Engineer: This site on a TetR/AcrR family transcriptional regulator from Nocardioides mixes small hydrophobic side chains with acidic loops and exposed backbone. A binder has to cover the greasy parts without stranding polar groups away from water.

The target sequence is: MPGATRGRRPGAPDTRAAVLAAARSSFAQQGFRGTTIRAVASAAGVDPALVHHYFGTKDDLFLAAMELPVDPRVVVAHVTEGPVEEVAERFLTAFLGVWDDPDVQPALLTVARRILEPGGDKLLSEGFLPVVIQPIGAKLGIDRPEHRMTLVASQVIGLILMRYVLRAEPLASLSKDAVIATYAPTIQRYLTGDLD

The starting nanobody is: QVQLVESGGGLVQPGGSLRLSCVDSRSNFNYKFKNWYRQAPGKERELVAALWSNGFAIYADSVKGRFTISRDNAKNTVYLQMRDLKPEDTAVYYCNLTDNLNYPDGPWGQGTQVTVSS

Analyst: The structures and binding outcomes here all come from computed interfaces, with nothing measured. Numbering runs sequentially along each chain, without an antibody scheme. Initially, CDR1 meets target P69, D103 and V104, CDR2 lies across the surface around target V98 and D101, and CDR3 follows the target loop from L68 to D71.

Engineer: Can you tell me how binding shifts, if at all, with W52->F in CDR2?

Analyst: Predicted binding shifts sharply upward. Both rings touch target V70, V98 and D101, but phenylalanine trades V75 for V104. The smaller ring may seat better, even though binder S53 loses a hydrogen bond to target D101 and the framework loses some contact with target H78. This mutant becomes the best design so far, and F52 carries forward.

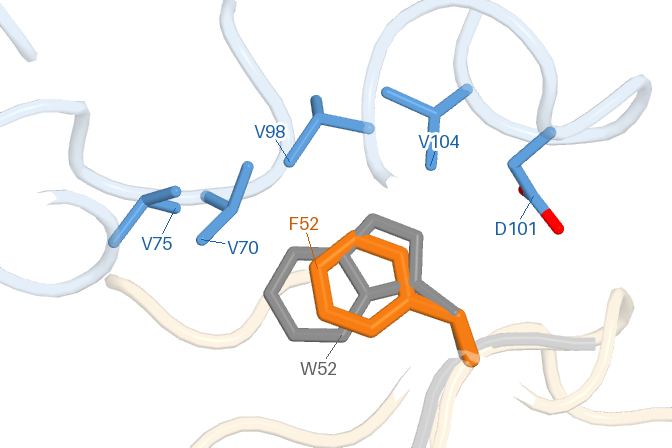
W52->F, with the old side chain in gray, the new one in orange and target V70, V75, V98, D101 and V104 in blue. Dashes in these pictures mark polar contacts in a single prediction; only those that persist from model to model count as bonds in the text.

Engineer: Is L101->I in CDR3 something I'd regret ordering?

Analyst: Probably; predicted binding gets far worse. Either residue rests against target V70 and forms a backbone hydrogen bond with target P69. Branching nearer the backbone might strain the loop, but the contacts don't explain the drop.

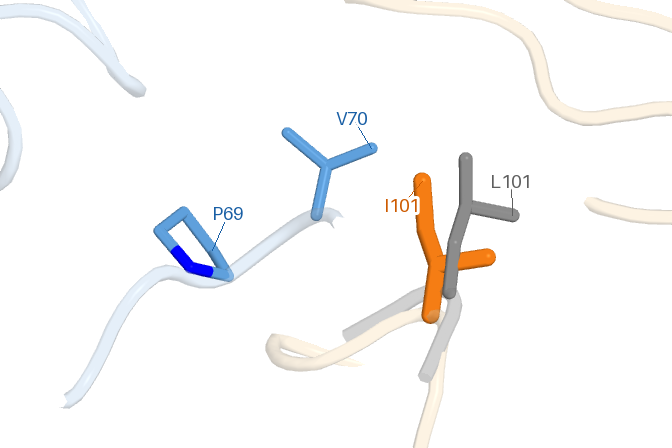
L101->I beside target P69 and V70.

Engineer: Might the F33->L mutant in CDR1 bind more poorly?

Analyst: Yes, much poorer binding is expected. Binder F33 lies against target P69 and V104, and with leucine no reliable bound arrangement emerges. Hydrophobicity alone seems insufficient, perhaps because it takes a flat ring to span those two residues.

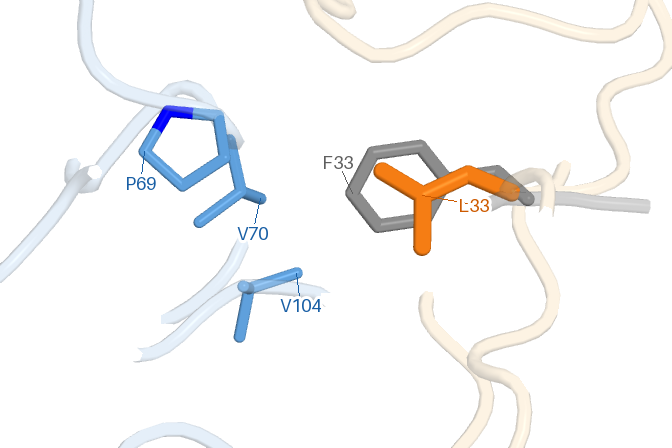
F33->L with target P69, V70 and V104.

Engineer: How does binding shift with F52->L?

Analyst: It shifts downward in the prediction. Leucine keeps target V98, D101 and V104 but lets go of V70, and new contacts from binder I58 to target V74 and V75 don't compensate. Of the three side chains, only phenylalanine reaches both target V70 and V104, which may be its advantage.

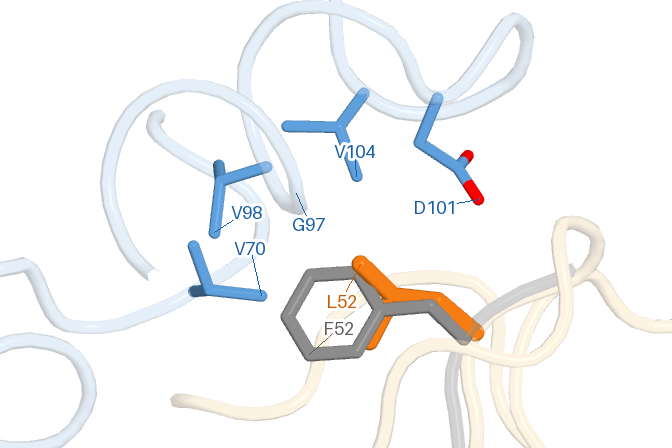
F52->L among target V70, G97, V98, D101 and V104.

Engineer: Would I regret ordering F33->R?

Analyst: Probably; computed binding is far weaker, and the nanobody has no dependable placement. Arginine puts a charge where the ring covers target P69 and V104, nonpolar side chains unlikely to repay it for shedding water.

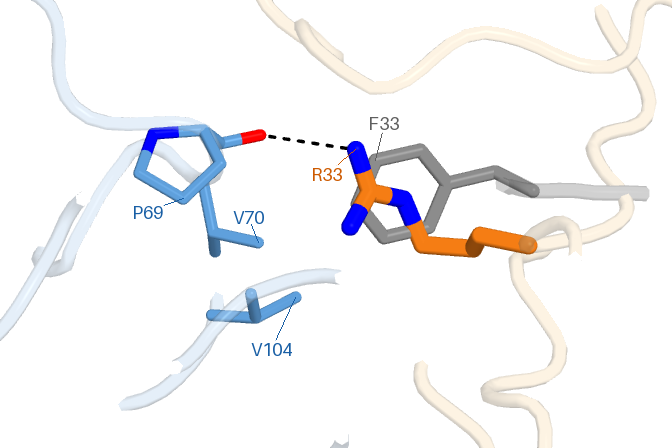
F33->R near target P69, V70 and V104.

Engineer: Should I expect poorer binding from S53->G in CDR2?

Analyst: Yes, poorer binding is predicted. The backbone hydrogen bond to target D101 survives, but serine's hydrogen bond and packing with target D103 disappear. A small hydroxyl appears well suited to that carboxylate, and glycine may also loosen the loop.

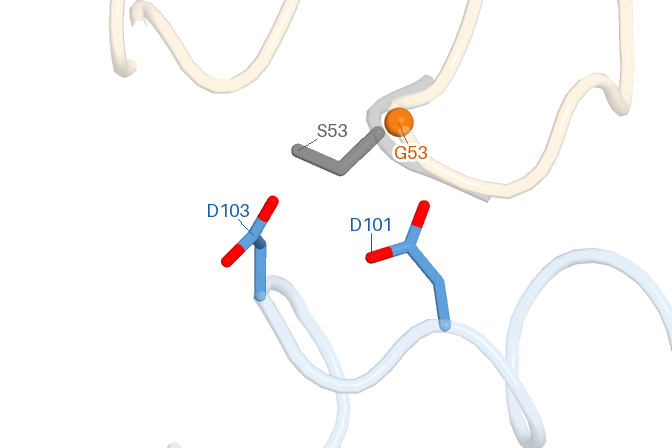
S53->G next to target D101 and D103.

Engineer: Does binding move with N102->V in CDR3?

Analyst: It moves steeply downward in the model. Valine still touches target V70 and D71, but cannot reproduce asparagine's hydrogen bonds to the backbone of target L68 and D71. This stretch of exposed backbone apparently needs a polar partner.

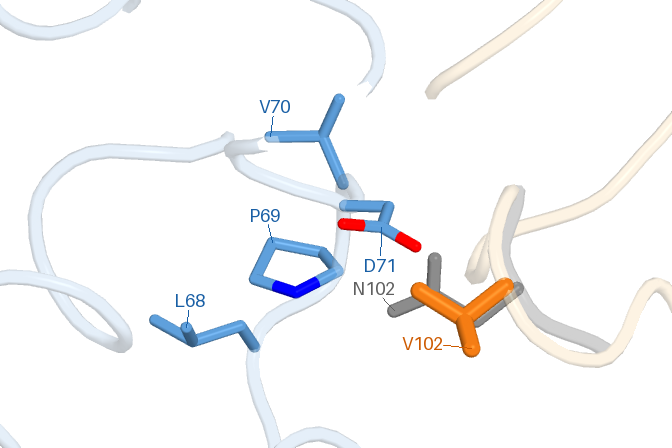
N102->V along target L68, P69, V70 and D71.

Engineer: Binding-wise, would I regret F56->M in CDR2?

Analyst: Probably; the prediction is far worse. Binder F56 covers target A94, G97 and V98, while methionine keeps only the last two. Alanine and glycine leave a shallow patch on the helix, which a rigid ring probably covers better than a flexible chain.

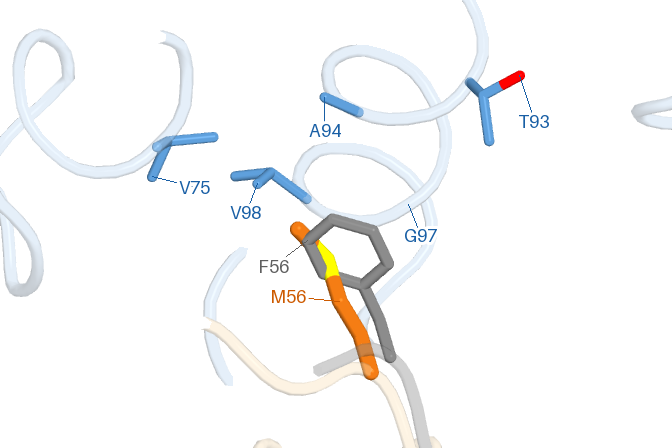
F56->M with target V75, T93, A94, G97 and V98.

Engineer: Might F56->L bind less well than the best design so far?

Analyst: Yes, it is expected to bind far less well. No trustworthy pose emerges, so leucine's contacts are unknown. Its short, forked shape may be unable to lie flat over target A94, G97 and V98 as a ring can.

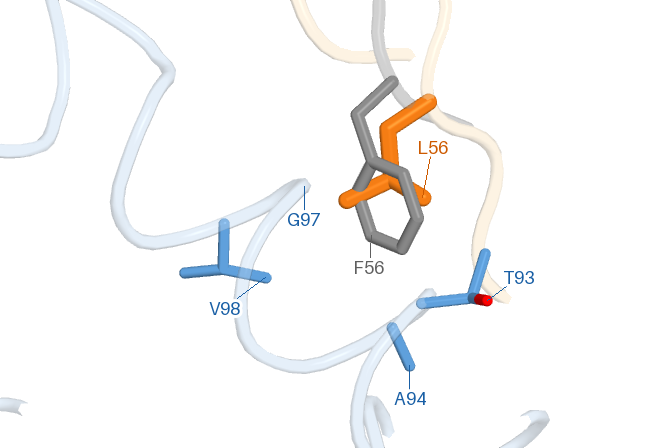
F56->L beside target T93, A94, G97 and V98.

Engineer: What shift, if any, comes with K32->Q in CDR1?

Analyst: A large downward one is predicted. Glutamine stays against target D103 and even adds a hydrogen bond to its backbone. However, the substitution removes a positive charge beside an acidic loop, and that attraction plausibly matters more than the added bond.

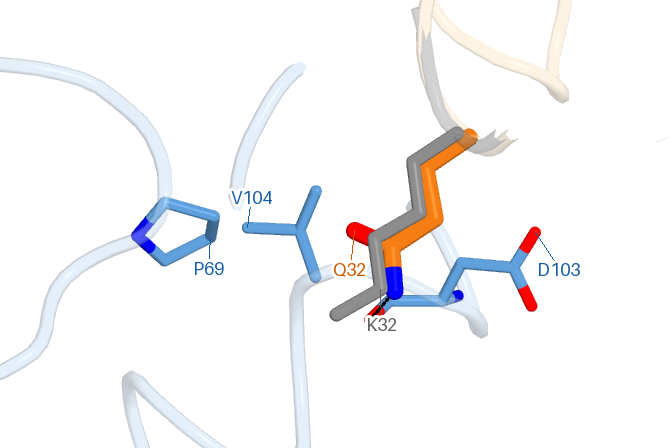
K32->Q near target P69, D103 and V104.

Engineer: Is F56->E an order I'd regret?

Analyst: Probably; modelled binding gets far worse, with no convincing bound position. Target A94, G97 and V98 offer the original ring a nonpolar surface, and presumably give a carboxylate nothing to offset the cost of burial.

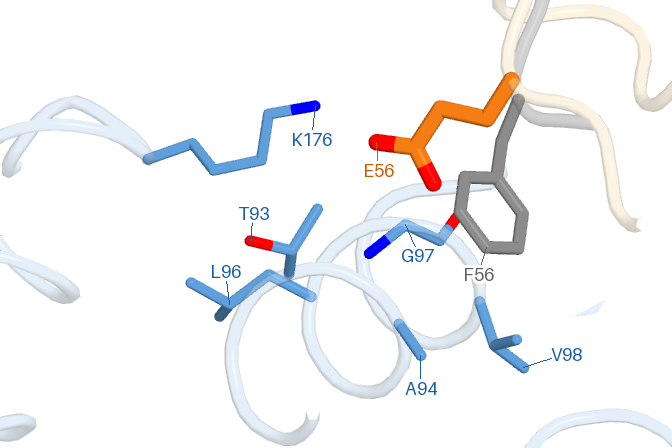
F56->E laid onto the earlier design's pose, with target A94, G97, V98 and K176.

Engineer: Might L101->F bind more weakly?

Analyst: Yes, far weaker binding is expected, and the pose becomes uncertain. Leucine fits against target V70 while its backbone pairs with target P69. A bulkier ring may crowd that pairing.

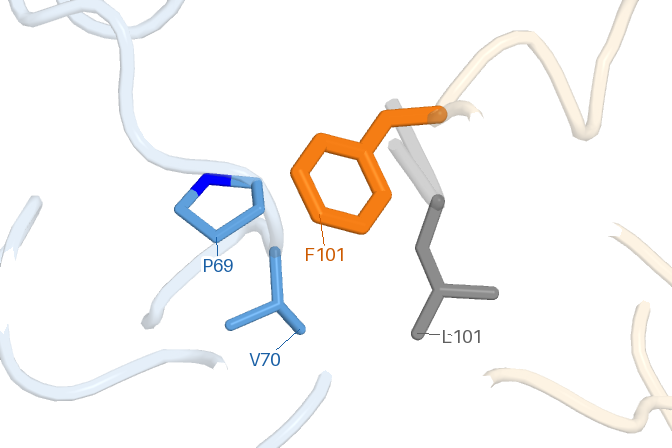
L101->F laid onto the earlier design's pose, with target P69 and V70.

Engineer: How does binding shift with N100->T in CDR3?

Analyst: It shifts downward in the prediction. Asparagine sits against target P69, whereas threonine only grazes it, suggesting that reach matters here. Contacts gained elsewhere, including binder F33 with target V70 and binder I58 with target H78, don't make up the difference.

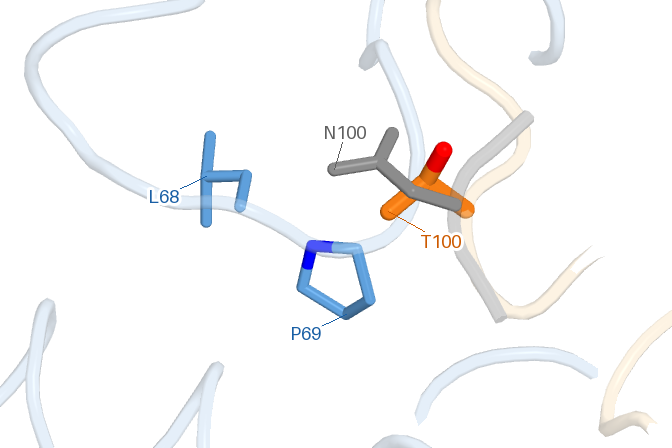
N100->T beside target L68 and P69.

Engineer: Would I regret ordering N28->L in CDR1?

Analyst: No, it improves predicted binding. Neither residue makes steady contact with the target, so the contacts don't explain the gain, though an effect on the loop's shape is possible. This mutant becomes the best design so far, carrying L28 forward with F52.

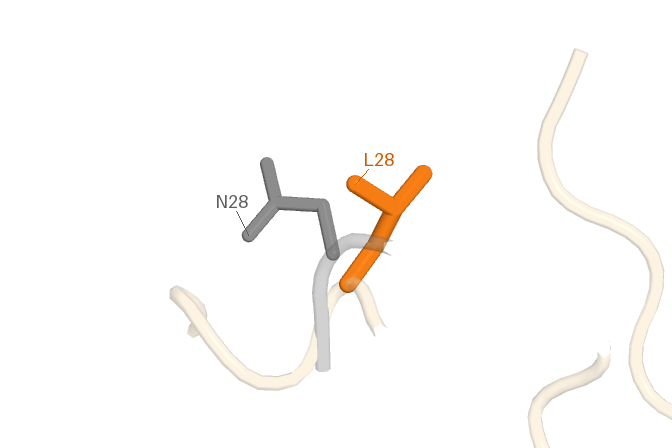
N28->L, with no target residue close enough to be drawn.

Engineer: Could F33->W be expected to bind more poorly?

Analyst: Yes, far poorer binding is predicted, without a reliable pose. Tryptophan keeps an aromatic face but may be too large for the space by target P69 and V104. Together with leucine and arginine, it suggests that this position depends on both size and chemistry.

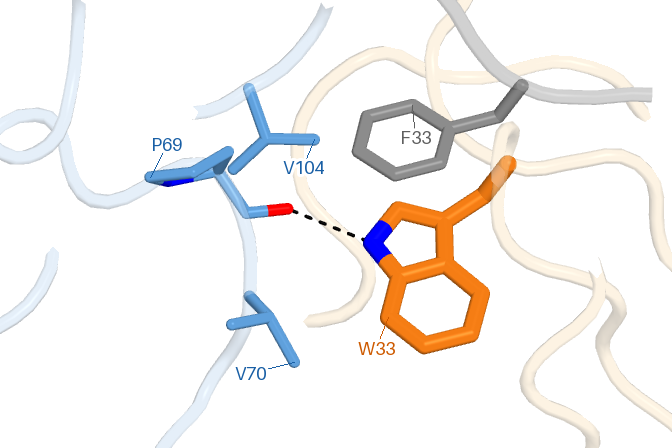
F33->W with target P69, V70 and V104.

Engineer: Which way, if either, does F56->S move binding?

Analyst: Strongly downward, by prediction, and the bound arrangement is unclear. Small, polar serine probably leaves target A94, G97 and V98 uncovered, consistent with the other substitutions that remove this ring.

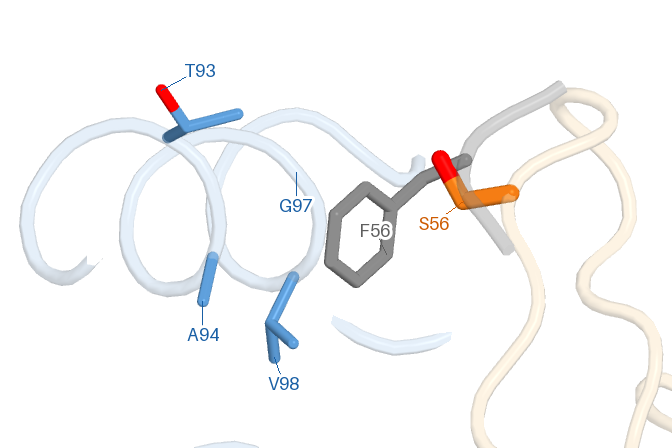
F56->S near target T93, A94, G97 and V98.

Engineer: Is L101->P a substitution I'd regret?

Analyst: Probably; computed binding gets far worse, with no settled placement. Proline lacks an amide hydrogen and constrains the backbone, which could disrupt the pairing with target P69 as well as the contact with target V70. As with isoleucine and phenylalanine, being nonpolar seems no replacement for leucine's shape.

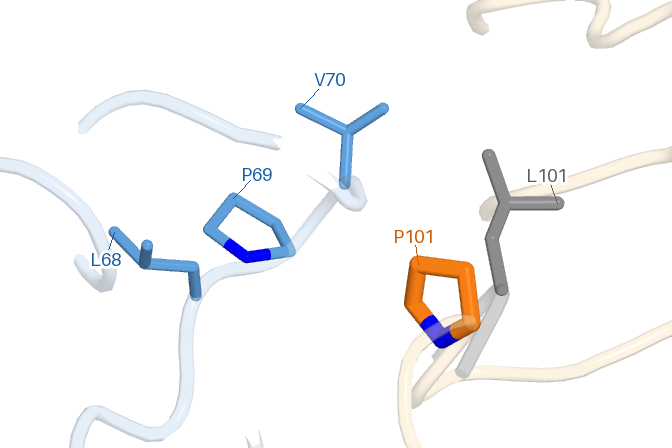
L101->P alongside target L68, P69 and V70.

Engineer: Which design comes out best overall?

Analyst: The one combining W52->F and N28->L, which has a confidently modelled interface and is predicted to bind far better than the start.

Its sequence is: QVQLVESGGGLVQPGGSLRLSCVDSRSLFNYKFKNWYRQAPGKERELVAALFSNGFAIYADSVKGRFTISRDNAKNTVYLQMRDLKPEDTAVYYCNLTDNLNYPDGPWGQGTQVTVSS

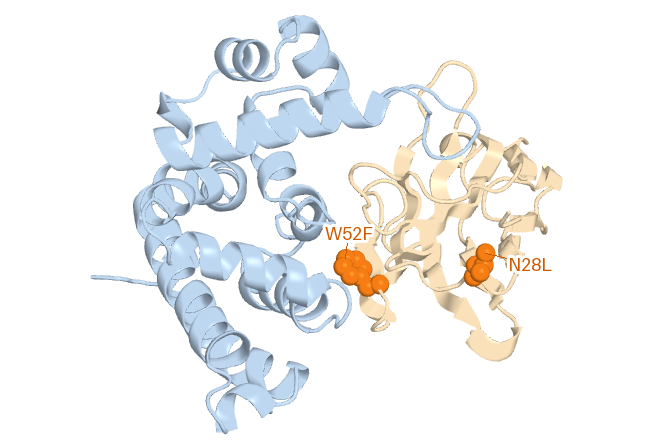
The whole final complex, with the target pale blue, the binder pale orange and the side chains changed by N28->L and W52->F as orange spheres.

Engineer: What does this target want from a binder?

Analyst: The predictions favor three binder phenylalanines on its nonpolar surface: F33 over target P69 and V104, F52 spanning target V70, V98 and V104, and F56 on the shallow helix patch around target G97. At the acidic loop, they favor the positive charge of binder K32 and the hydroxyl of binder S53 beside target D103.

Along target L68 to D71, they favor binder N100 for reach, L101 for fit and N102 for hydrogen bonds to the backbone. Leucine is also preferred at binder position 28, for reasons the contacts leave open. The predictions argue against resizing the three rings, putting charged or polar groups in their place, reshaping binder L101, or stripping the target's loops of their polar partners.